# Interface mutations in a nanobody modelled against a TraR/DksA family regulator

The surface covered by this nanobody is mostly one face of a helix, where acidic and basic side chains lie among leucines and small polar residues. It extends to a nonpolar patch on a second helix and to nearby loops. The target is a TraR/DksA family transcriptional regulator from Actinomycetota, or possibly one domain of it. All structures and binding effects described here are predicted by computation, and none is measured in the laboratory.

Target sequence: MARVLHDRTISQLRARLEEEQSRILGLIGVYGQAMEEARMAEGAGERSSDPASAEAGAAATDYETQMSLQRNASLLLEKVNDALSKMDRNTYGDCDMCGKPIPVARLRYLPYIDSCIECAARS

Starting nanobody sequence: QVQLVESGGGLVRTGGSLRLSCAASGSSYGLFSFKWYRQAPGLQREWIATIRSIDEISYASSVEGRFTGSRENEETVYLYLNNLEPEDTAVYYCEVRDVITAESYWGQGTQVTVSS

Predicted starting complex, target first:
């Protein structure tokens, strides 16, 4: 069931989503670079058998931290992209799980949200 | 560009199970999000599951509890269809999205037919 959102509301939410998209893309790049640098430090594993073994362990821990950050950023980017795609298809604002309209207040709070309060509580 | 291969459909009896697969390649970062859809004759295409580039998976209410998504790796996902019923008969489609470019690609679909 398509809902009617004011054009100004859609434009405002789209602008916020596009701003978030740009920011998150930057973060993913930064985290990806940091992961590669940490992996290269760990991959110089010949140093892990000498006094630098703590350094190798720290590099592995840093890799896991950067990987977790990139995973969170990628998830957010996916949701932002989904929301923008729905705006392009004129289906934005409907709950993915049940198809009912998501309250405008919920969309204003978090524009990339894809489920109504009722369905979100069940998951 | 991104190349997409779907497989796993077929004919199965009511109560049976199938595993669908979707494999994508060609992204420079290898970050893909996958969505599963199905379309029965004469009906609109229905979203059924999303498998994110990380291990977050969501389902439409109509299939929750019976269908299970999983990710094998950055480029390959599965959809396990369990306790199949005749109303699950449809062409199942995979949409893959490159997370970085936001570009979407669609497979040709795989037929699932559930008989009594």
């Amino acid at each position: 069931m398509a809902r009617v959102l004011h054009d100004r509301t859609i434009s405002q939410l789209r602008a916020r989503l596009e701003e978030e998209q740009s920011r998150i893309l930057g973060l993913i790049g930064v985290y990806g670079q940091a992961m590669e640098e940490a992996r290269m430090a760990e991959g110089a594993g010949e140093r892990s058998s000498d006094p630098a073994s703590a350094e190798a362990g720290a590099a592995a821990t840093d890799y896991e931290t950067q990987m977790s950050l990139q995973r969170n950023a990628s998830l957010l980017l996916e949701k932002v992209n989904d929301a923008l795609s729905k705006m392009d298809r004129n289906t934005y604002g409907d709950c993915d799980m049940c198809g009912k309209p998501i309250p405008v207040a919920r969309l204003r709070y978090l524009p990339y949200i894809d489920s109504c309060i009722e369905c979100a509580a069940r998951s | 560009q991104v190349q997409l291969v779907e497989s796993g459909g077929g004919l199965v009896r009511t109560g049976g199970s199938l595993r669908l697969s979707c494999a994508a390649s060609g992204s420079s970062y290898g970050l893909f999000s996958f969505k599963w859809y199905r379309q029965a004759p004469g009906l609109q295409r229905e979203w059924i599951a999303t498998i994110r580039s990380i291990d977050e998976i969501s389902y439409a209410s109509s299939v929750e509890g019976r269908f299970t998504g999983s990710r094998e790796n950055e480029e390959t996902v599965y959809l396990y269809l369990n306790n199949l019923e005749p109303e699950d008969t449809a062409v199942y489609y995979c949409e893959v999205r490159d997370v970085i470019t936001a570009e979407s690609y669609w497979g040709q679909g795989t037929q699932v037919t559930v008989s009594s």

Numbering runs sequentially along each chain and follows no antibody scheme. Every mutation is in the binder. Each mutant is made from, and compared with, the incumbent, meaning the best design so far, which at first is the starting nanobody.

## The binder loops around target Glu78

Mutating serine 53 to tyrosine together with glutamate 95 to phenylalanine is predicted to be strongly deleterious. In the incumbent, Ser53 of CDR2 hydrogen bonds to target Glu78 through both backbone and side chain, and Glu95 of CDR3 forms a salt bridge with target Arg89. The mutant cannot be placed reliably on the target. Crowding at Glu78 and loss of the charge pair are both plausible causes, and cannot be separated.

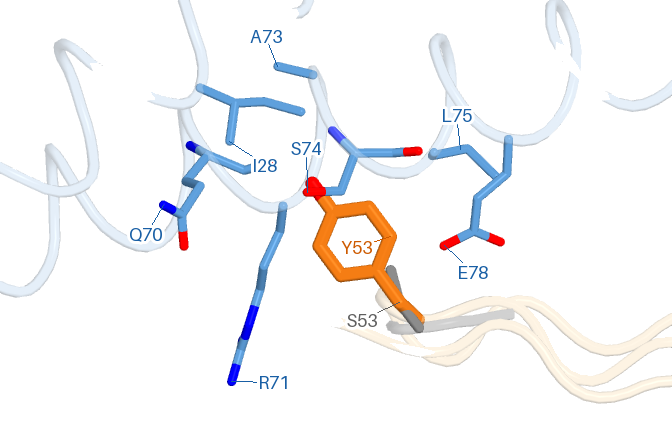
Serine 53 to tyrosine, overlaid on the incumbent's pose near target Ser74, Leu75 and Glu78, with the old side chain gray, the new one orange and target residues blue. Dashes in these pictures mark polar contacts in a single prediction; the text goes by what most predictions agree on, which may be fewer bonds.

With serine 33 to tyrosine, predicted affinity falls steeply. Ser33, in CDR1, lies against target Glu78 and hydrogen bonds to it, whereas the mutant yields no dependable complex. One inference is that the large ring is not accommodated among the neighbors it has in this design.

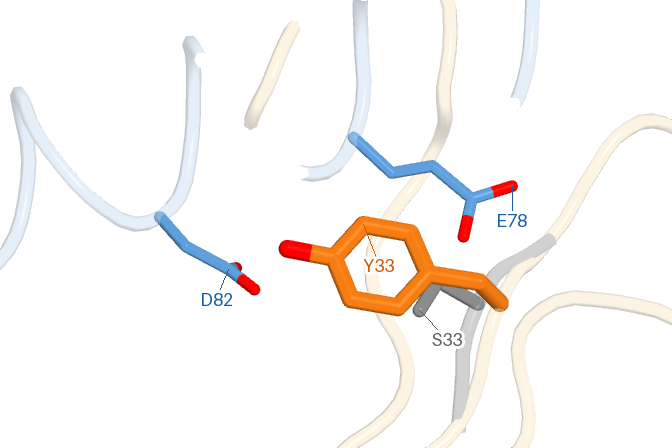
Serine 33 to tyrosine, overlaid on the incumbent's pose beside target Glu78 and Asp82.

The pairing of serine 33 to glycine with isoleucine 100 to proline is computed to be highly unfavorable, and leaves the binding geometry uncertain. Glycine lacks the hydroxyl that engages target Glu78. Proline replaces the CDR3 side chain resting on target Leu25 and also restricts the loop backbone. Either could be responsible.

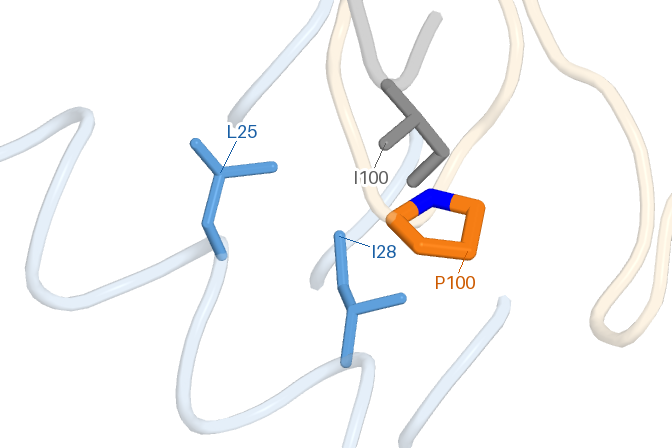
Isoleucine 100 to proline, with target Leu25 and Ile28.

## CDR3 along the helix

On mutation of arginine 97 to lysine, the modelled interface deteriorates. Binder Arg97 forms a salt bridge with target Asp82 and a hydrogen bond to Ser85, while lying close to the like charge of Arg89. Lysine keeps both attractive interactions and avoids that proximity, so the contacts do not explain the decline.

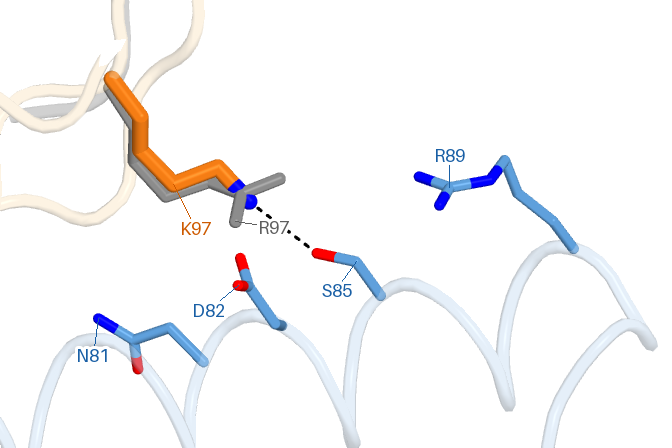
Arginine 97 to lysine, among target Asn81, Asp82, Ser85 and Arg89.

Alanine 102 to aspartate is predicted to be deleterious. Both side chains sit against target Asn81. Elsewhere, binder Ser53 gains a hydrogen bond to target Ser74, and binder Arg97 is no longer close to target Arg89. These shifts look harmless, so the cost may come from partly shielding a carboxylate from water without giving it a charged partner.

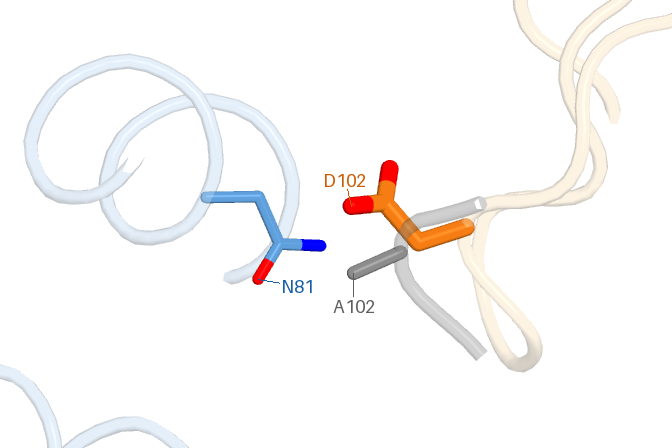
Alanine 102 to aspartate, next to target Asn81.

When arginine 97 to leucine is combined with valine 99 to proline, predicted affinity falls sharply and no trustworthy pose emerges. Leucine cannot reproduce the polar bonds to target Asp82 and Ser85. Binder Val99 covers target Leu77 and Glu78 and makes a backbone hydrogen bond to Asn81, an arrangement that proline, with its rigid ring and missing amide hydrogen, may disrupt. The share of each mutation is unknown.

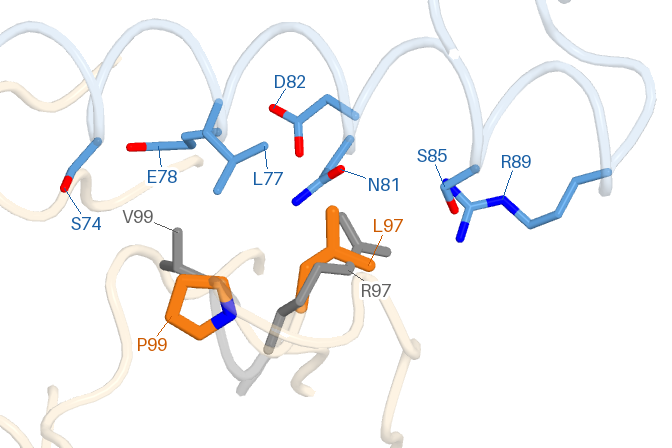
Arginine 97 to leucine and valine 99 to proline, along the target helix from Ser74 to Arg89.

## CDR1 and CDR2 beside target Ser74 to Lys79

Glutamate 56 to leucine is predicted to be neutral, and the incumbent stays. This CDR2 position gives up a salt bridge with target Lys79 for nonpolar contact with Leu75. The two may be of similar value, or neither may contribute much.

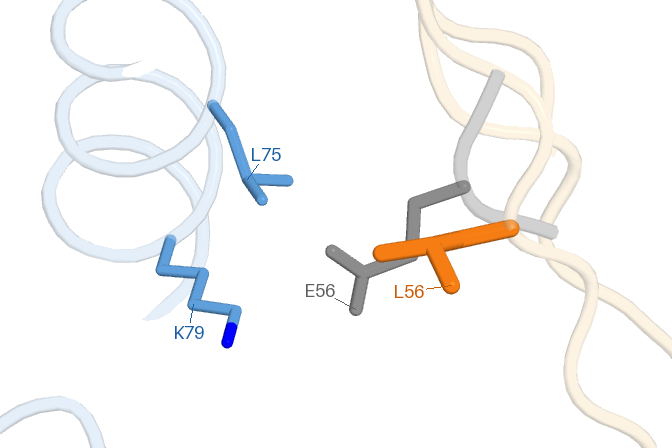
Glutamate 56 to leucine, with target Leu75 and Lys79.

Changing arginine 52 to histidine is computed to be unfavorable. Arg52, in CDR2, lies across target Leu75, Glu78 and Lys79 and forms salt bridges with Glu78, Asp82 and the loop residue Asp114. The mutant's position on the target is uncertain. Histidine is shorter and mostly uncharged at neutral pH, so it probably cannot span this acidic cluster.

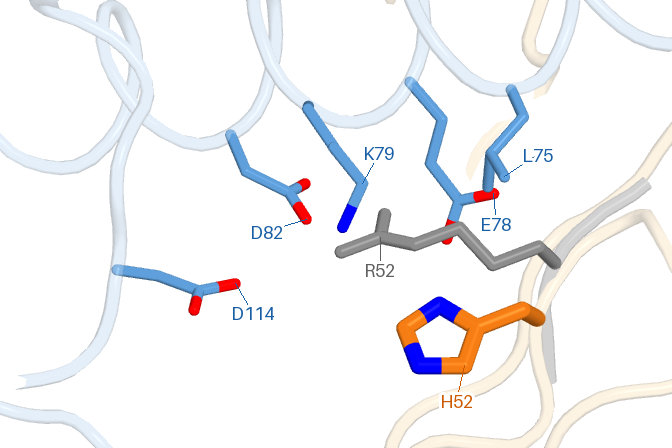
Arginine 52 to histidine, with target Leu75, Glu78, Lys79, Asp82 and Asp114.

Predicted affinity is essentially unchanged by leucine 31 to valine, which is not retained. Leu31 of CDR1 only grazes target Ser74, and the shorter valine makes no consistent contact. Binder Ser33 also stops resting against target Glu78, apparently at little cost.

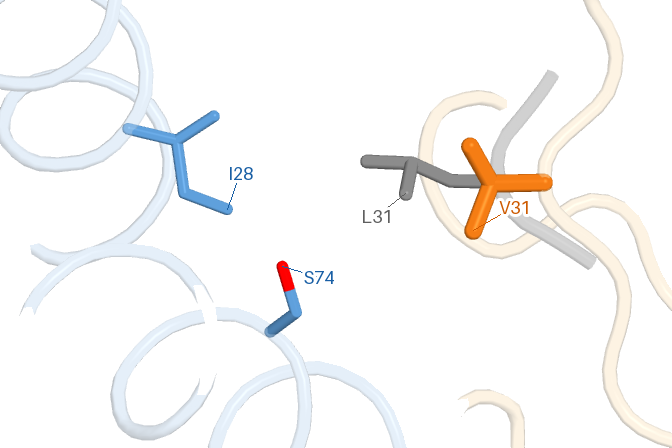
Leucine 31 to valine, near target Ile28 and Ser74.

Serine 33 to aspartate makes the modelled interface deteriorate severely, to the point that no reliable complex is obtained. A hydroxyl that hydrogen bonds to target Glu78 becomes a carboxylate, and repulsion between the two acids is a likely explanation.

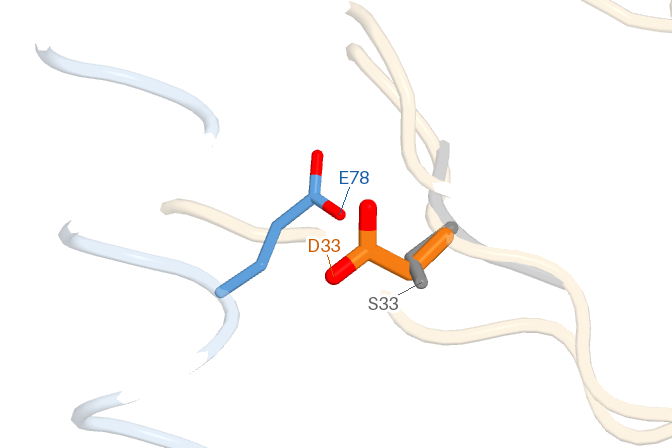
Serine 33 to aspartate, overlaid on the incumbent's pose beside target Glu78.

## The rim and the acidic cluster

The mutant carrying tyrosine 59 to phenylalanine and aspartate 98 to glutamate is computed to be favorable and becomes the incumbent. Binder residue 59 only brushes target Met97 with either ring, and residue 98, in CDR3, has no persistent target contact with either acid. Binder Glu56 even loses its salt bridge with target Lys79. The contacts do not account for the gain, and neither mutation can be credited alone. Both are carried forward.

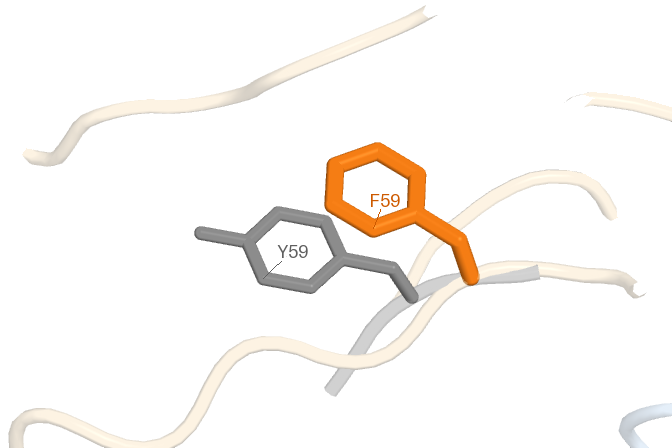
Tyrosine 59 to phenylalanine, with no target residue close enough to be drawn.

For arginine 52 to valine, predicted affinity falls a long way. The incumbent's arginine still lies on target Leu75 and Glu78 and pairs with Glu78, Asp82 and Asp114, while the mutant has no well-defined pose. Valine offers neither reach nor charge, and would presumably leave these clustered acids less well compensated.

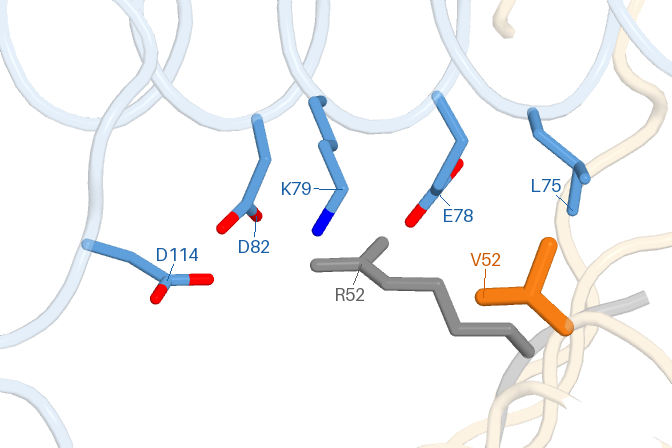
Arginine 52 to valine, with target Leu75, Glu78, Lys79, Asp82 and Asp114.

Serine 104 to threonine leaves the modelled interface about as it was, and the incumbent is kept. Both residues make only glancing contact with target Arg89, so the added methyl group at this end of CDR3 seems to matter little.

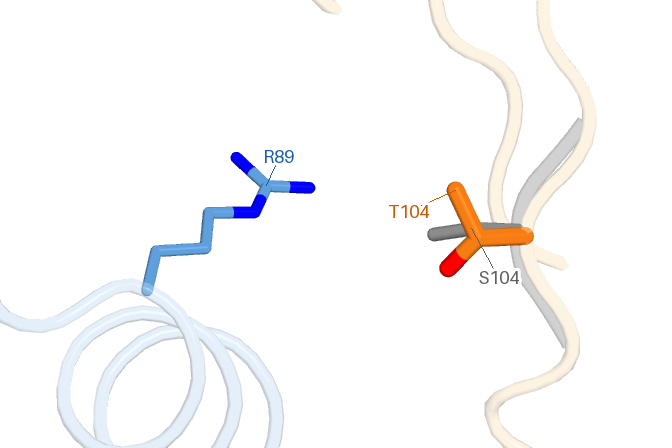
Serine 104 to threonine, near target Arg89.

## The helix face from target Leu75 to Asp82

Serine 33 to threonine, made together with glutamine in place of glutamate 56, is predicted to be deleterious. Threonine keeps the hydrogen bond to target Glu78 but no longer packs against it. Residue 56 remains marginal to target Leu75 and Lys79. The visible change is at position 33, where a branched side chain may fit less well, but a contribution from glutamine is not excluded.

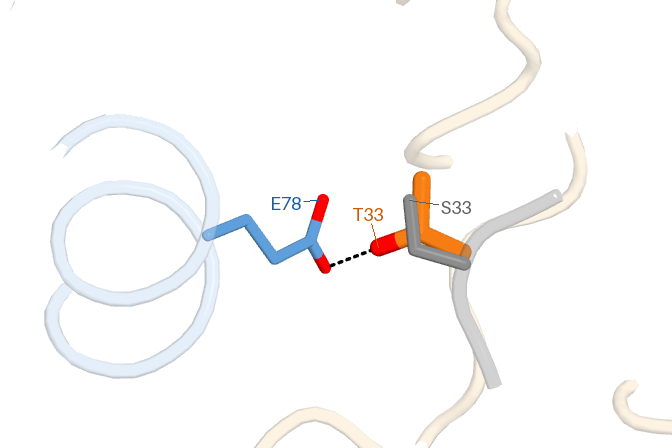
Serine 33 to threonine, beside target Glu78.

With serine 33 to histidine, again alongside glutamate 56 to glutamine, the modelled interface deteriorates greatly. The mutant cannot be positioned with any certainty. Since the preceding mutant shares the glutamine and fares less badly, the further loss points to histidine, whose ring may not reproduce the serine's fit against target Glu78 in this setting.

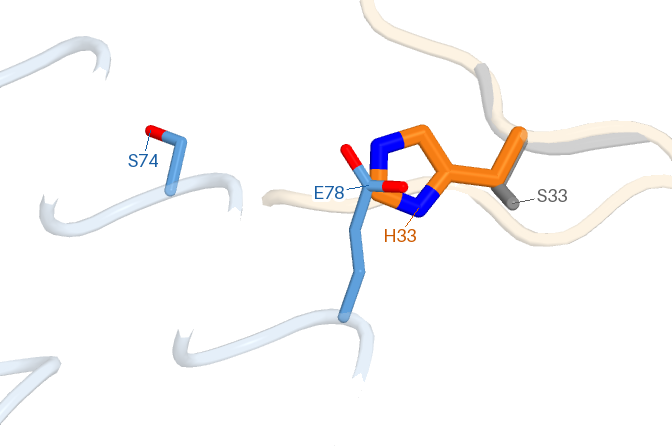
Serine 33 to histidine, overlaid on the incumbent's pose near target Ser74 and Glu78.

Isoleucine 54 to asparagine raises predicted affinity, and this mutant takes over as the incumbent. Both CDR2 side chains rest on target Leu75. Meanwhile binder Ser33 loses its hydrogen bond to target Glu78, and binder Arg52 ceases to pack against that residue while keeping its salt bridge. No new contact explains the gain, though a polar side chain may suit this spot if it is partly exposed.

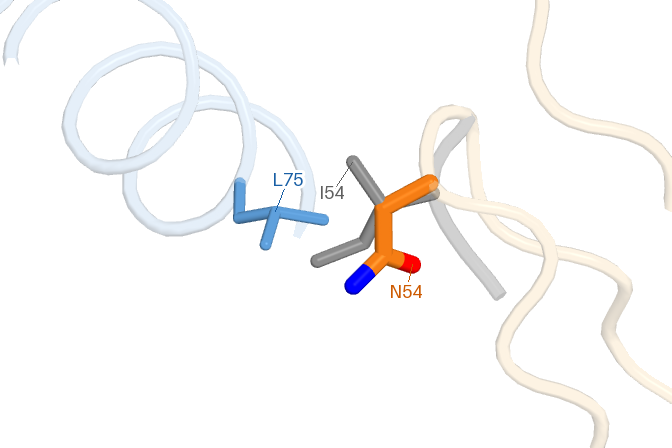
Isoleucine 54 to asparagine, against target Leu75.

Arginine 52 to threonine is computed to be very unfavorable and gives no credible docking arrangement. The arginine it replaces touches target Leu75 and still pairs with Glu78, Asp82 and Asp114. A short polar residue does not stand in for it, which, with the histidine and valine results, suggests a need for length and positive charge.

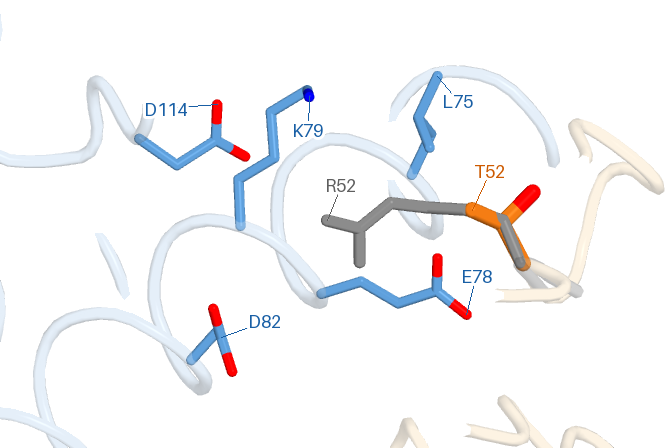
Arginine 52 to threonine, with target Leu75, Glu78, Lys79, Asp82 and Asp114.

Serine 33 to tyrosine, now made in the incumbent carrying Phe59, Glu98 and Asn54, is predicted to be beneficial and is carried forward. The serine here has only slight contact with target Glu78. Tyrosine lies over Glu78 and Asp82 and hydrogen bonds to the Glu78 backbone and to Asp82, and binder Arg52 regains its packing on Glu78.

The same mutation is strongly deleterious in the model of the starting nanobody, so its effect depends on the background. Asn54 may have loosened the local fit enough to admit the ring, since the serine's hydrogen bond disappears with that mutation, but its role is not isolated from those of Phe59 and Glu98.

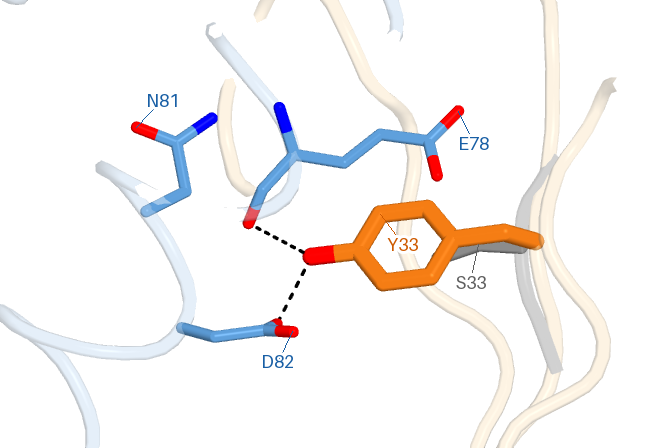
Serine 33 to tyrosine, with target Glu78, Asn81 and Asp82.

Combining tyrosine 33 to arginine with isoleucine 100 to tyrosine lowers predicted affinity. Arg33 stays against target Glu78 and forms a salt bridge with Asp82, but lacks the tyrosine's bond to the Glu78 backbone. Binder Tyr100 keeps contact with target Ile28 and gains a hydrogen bond to Ser74, but leaves Leu25. Binder Arg52 adds packing on target Leu75 and Lys79. The new contacts may not repay those lost, or positive charge may be crowded around Asp82. Neither mutation can be singled out.

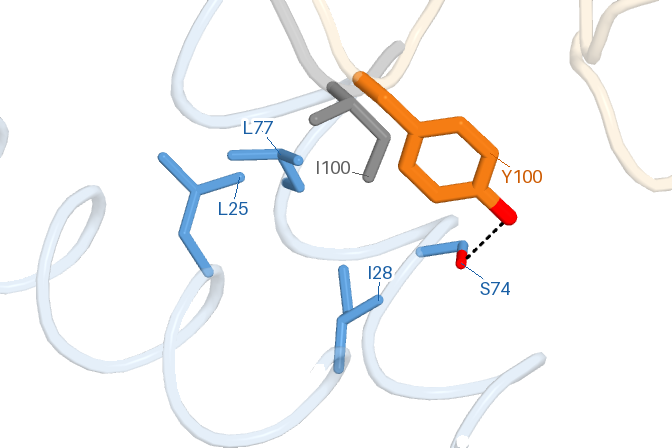
Isoleucine 100 to tyrosine, with target Leu25, Ile28, Ser74 and Leu77.

## The assembled interface

The best design overall carries serine 33 to tyrosine, isoleucine 54 to asparagine, tyrosine 59 to phenylalanine and aspartate 98 to glutamate. Its predicted binding is far better than that of the starting nanobody, and its interface is modelled with confidence.

Final nanobody sequence: QVQLVESGGGLVRTGGSLRLSCAASGSSYGLFYFKWYRQAPGLQREWIATIRSNDEISFASSVEGRFTGSRENEETVYLYLNNLEPEDTAVYYCEVREVITAESYWGQGTQVTVSS

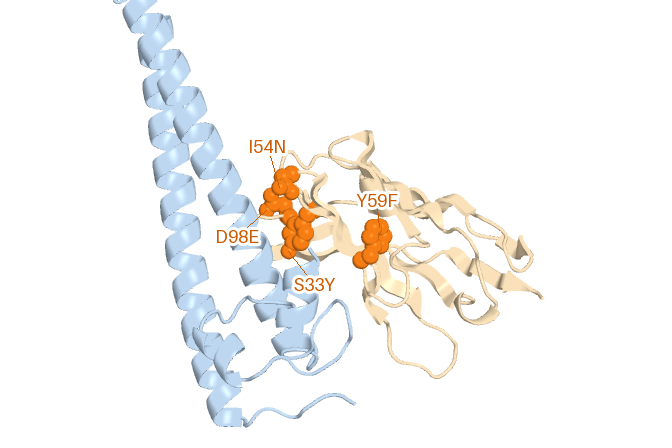
The whole final complex, with the target pale blue, the binder pale orange and side chains that differ from the start as orange spheres.

The predictions favor a binder organized around the target's acidic cluster of Glu78, Asp82 and Asp114. Arginine at binder position 52 reaches all of these, and every replacement tried is unfavorable. Binder Lys35 also pairs with Asp82, and Ser53 hydrogen bonds to Glu78. At position 33 the models prefer tyrosine lying across Glu78 and Asp82, though only with Asn54, Phe59 and Glu98 in place.

Farther along the helix, target Arg89 is met by binder Glu95 and Tyr37, and target Ser85 by binder Arg97, which is preferred to lysine. Nonpolar CDR3 residues complete this side, with Val99 on target Ser74, Leu77 and Glu78, Ile100 on Leu25 and Ile28, and Ala102 on Asn81. In the framework, Trp47 and Ser61 contact target Asp96 and Met97 respectively. Many of these binder residues are never varied alone, so their importance is inferred from the modelled contacts.

The predictions argue against short, uncharged side chains at binder position 52 and aspartate at 33 or 102. They also suggest caution with proline at 99 or 100, although it appears only in double mutants. Positions 31, 56 and 104 tolerate the single changes tried. An added salt bridge or hydrogen bond does not by itself signal higher predicted affinity, and a side chain disfavored in one background can be favored once other positions change.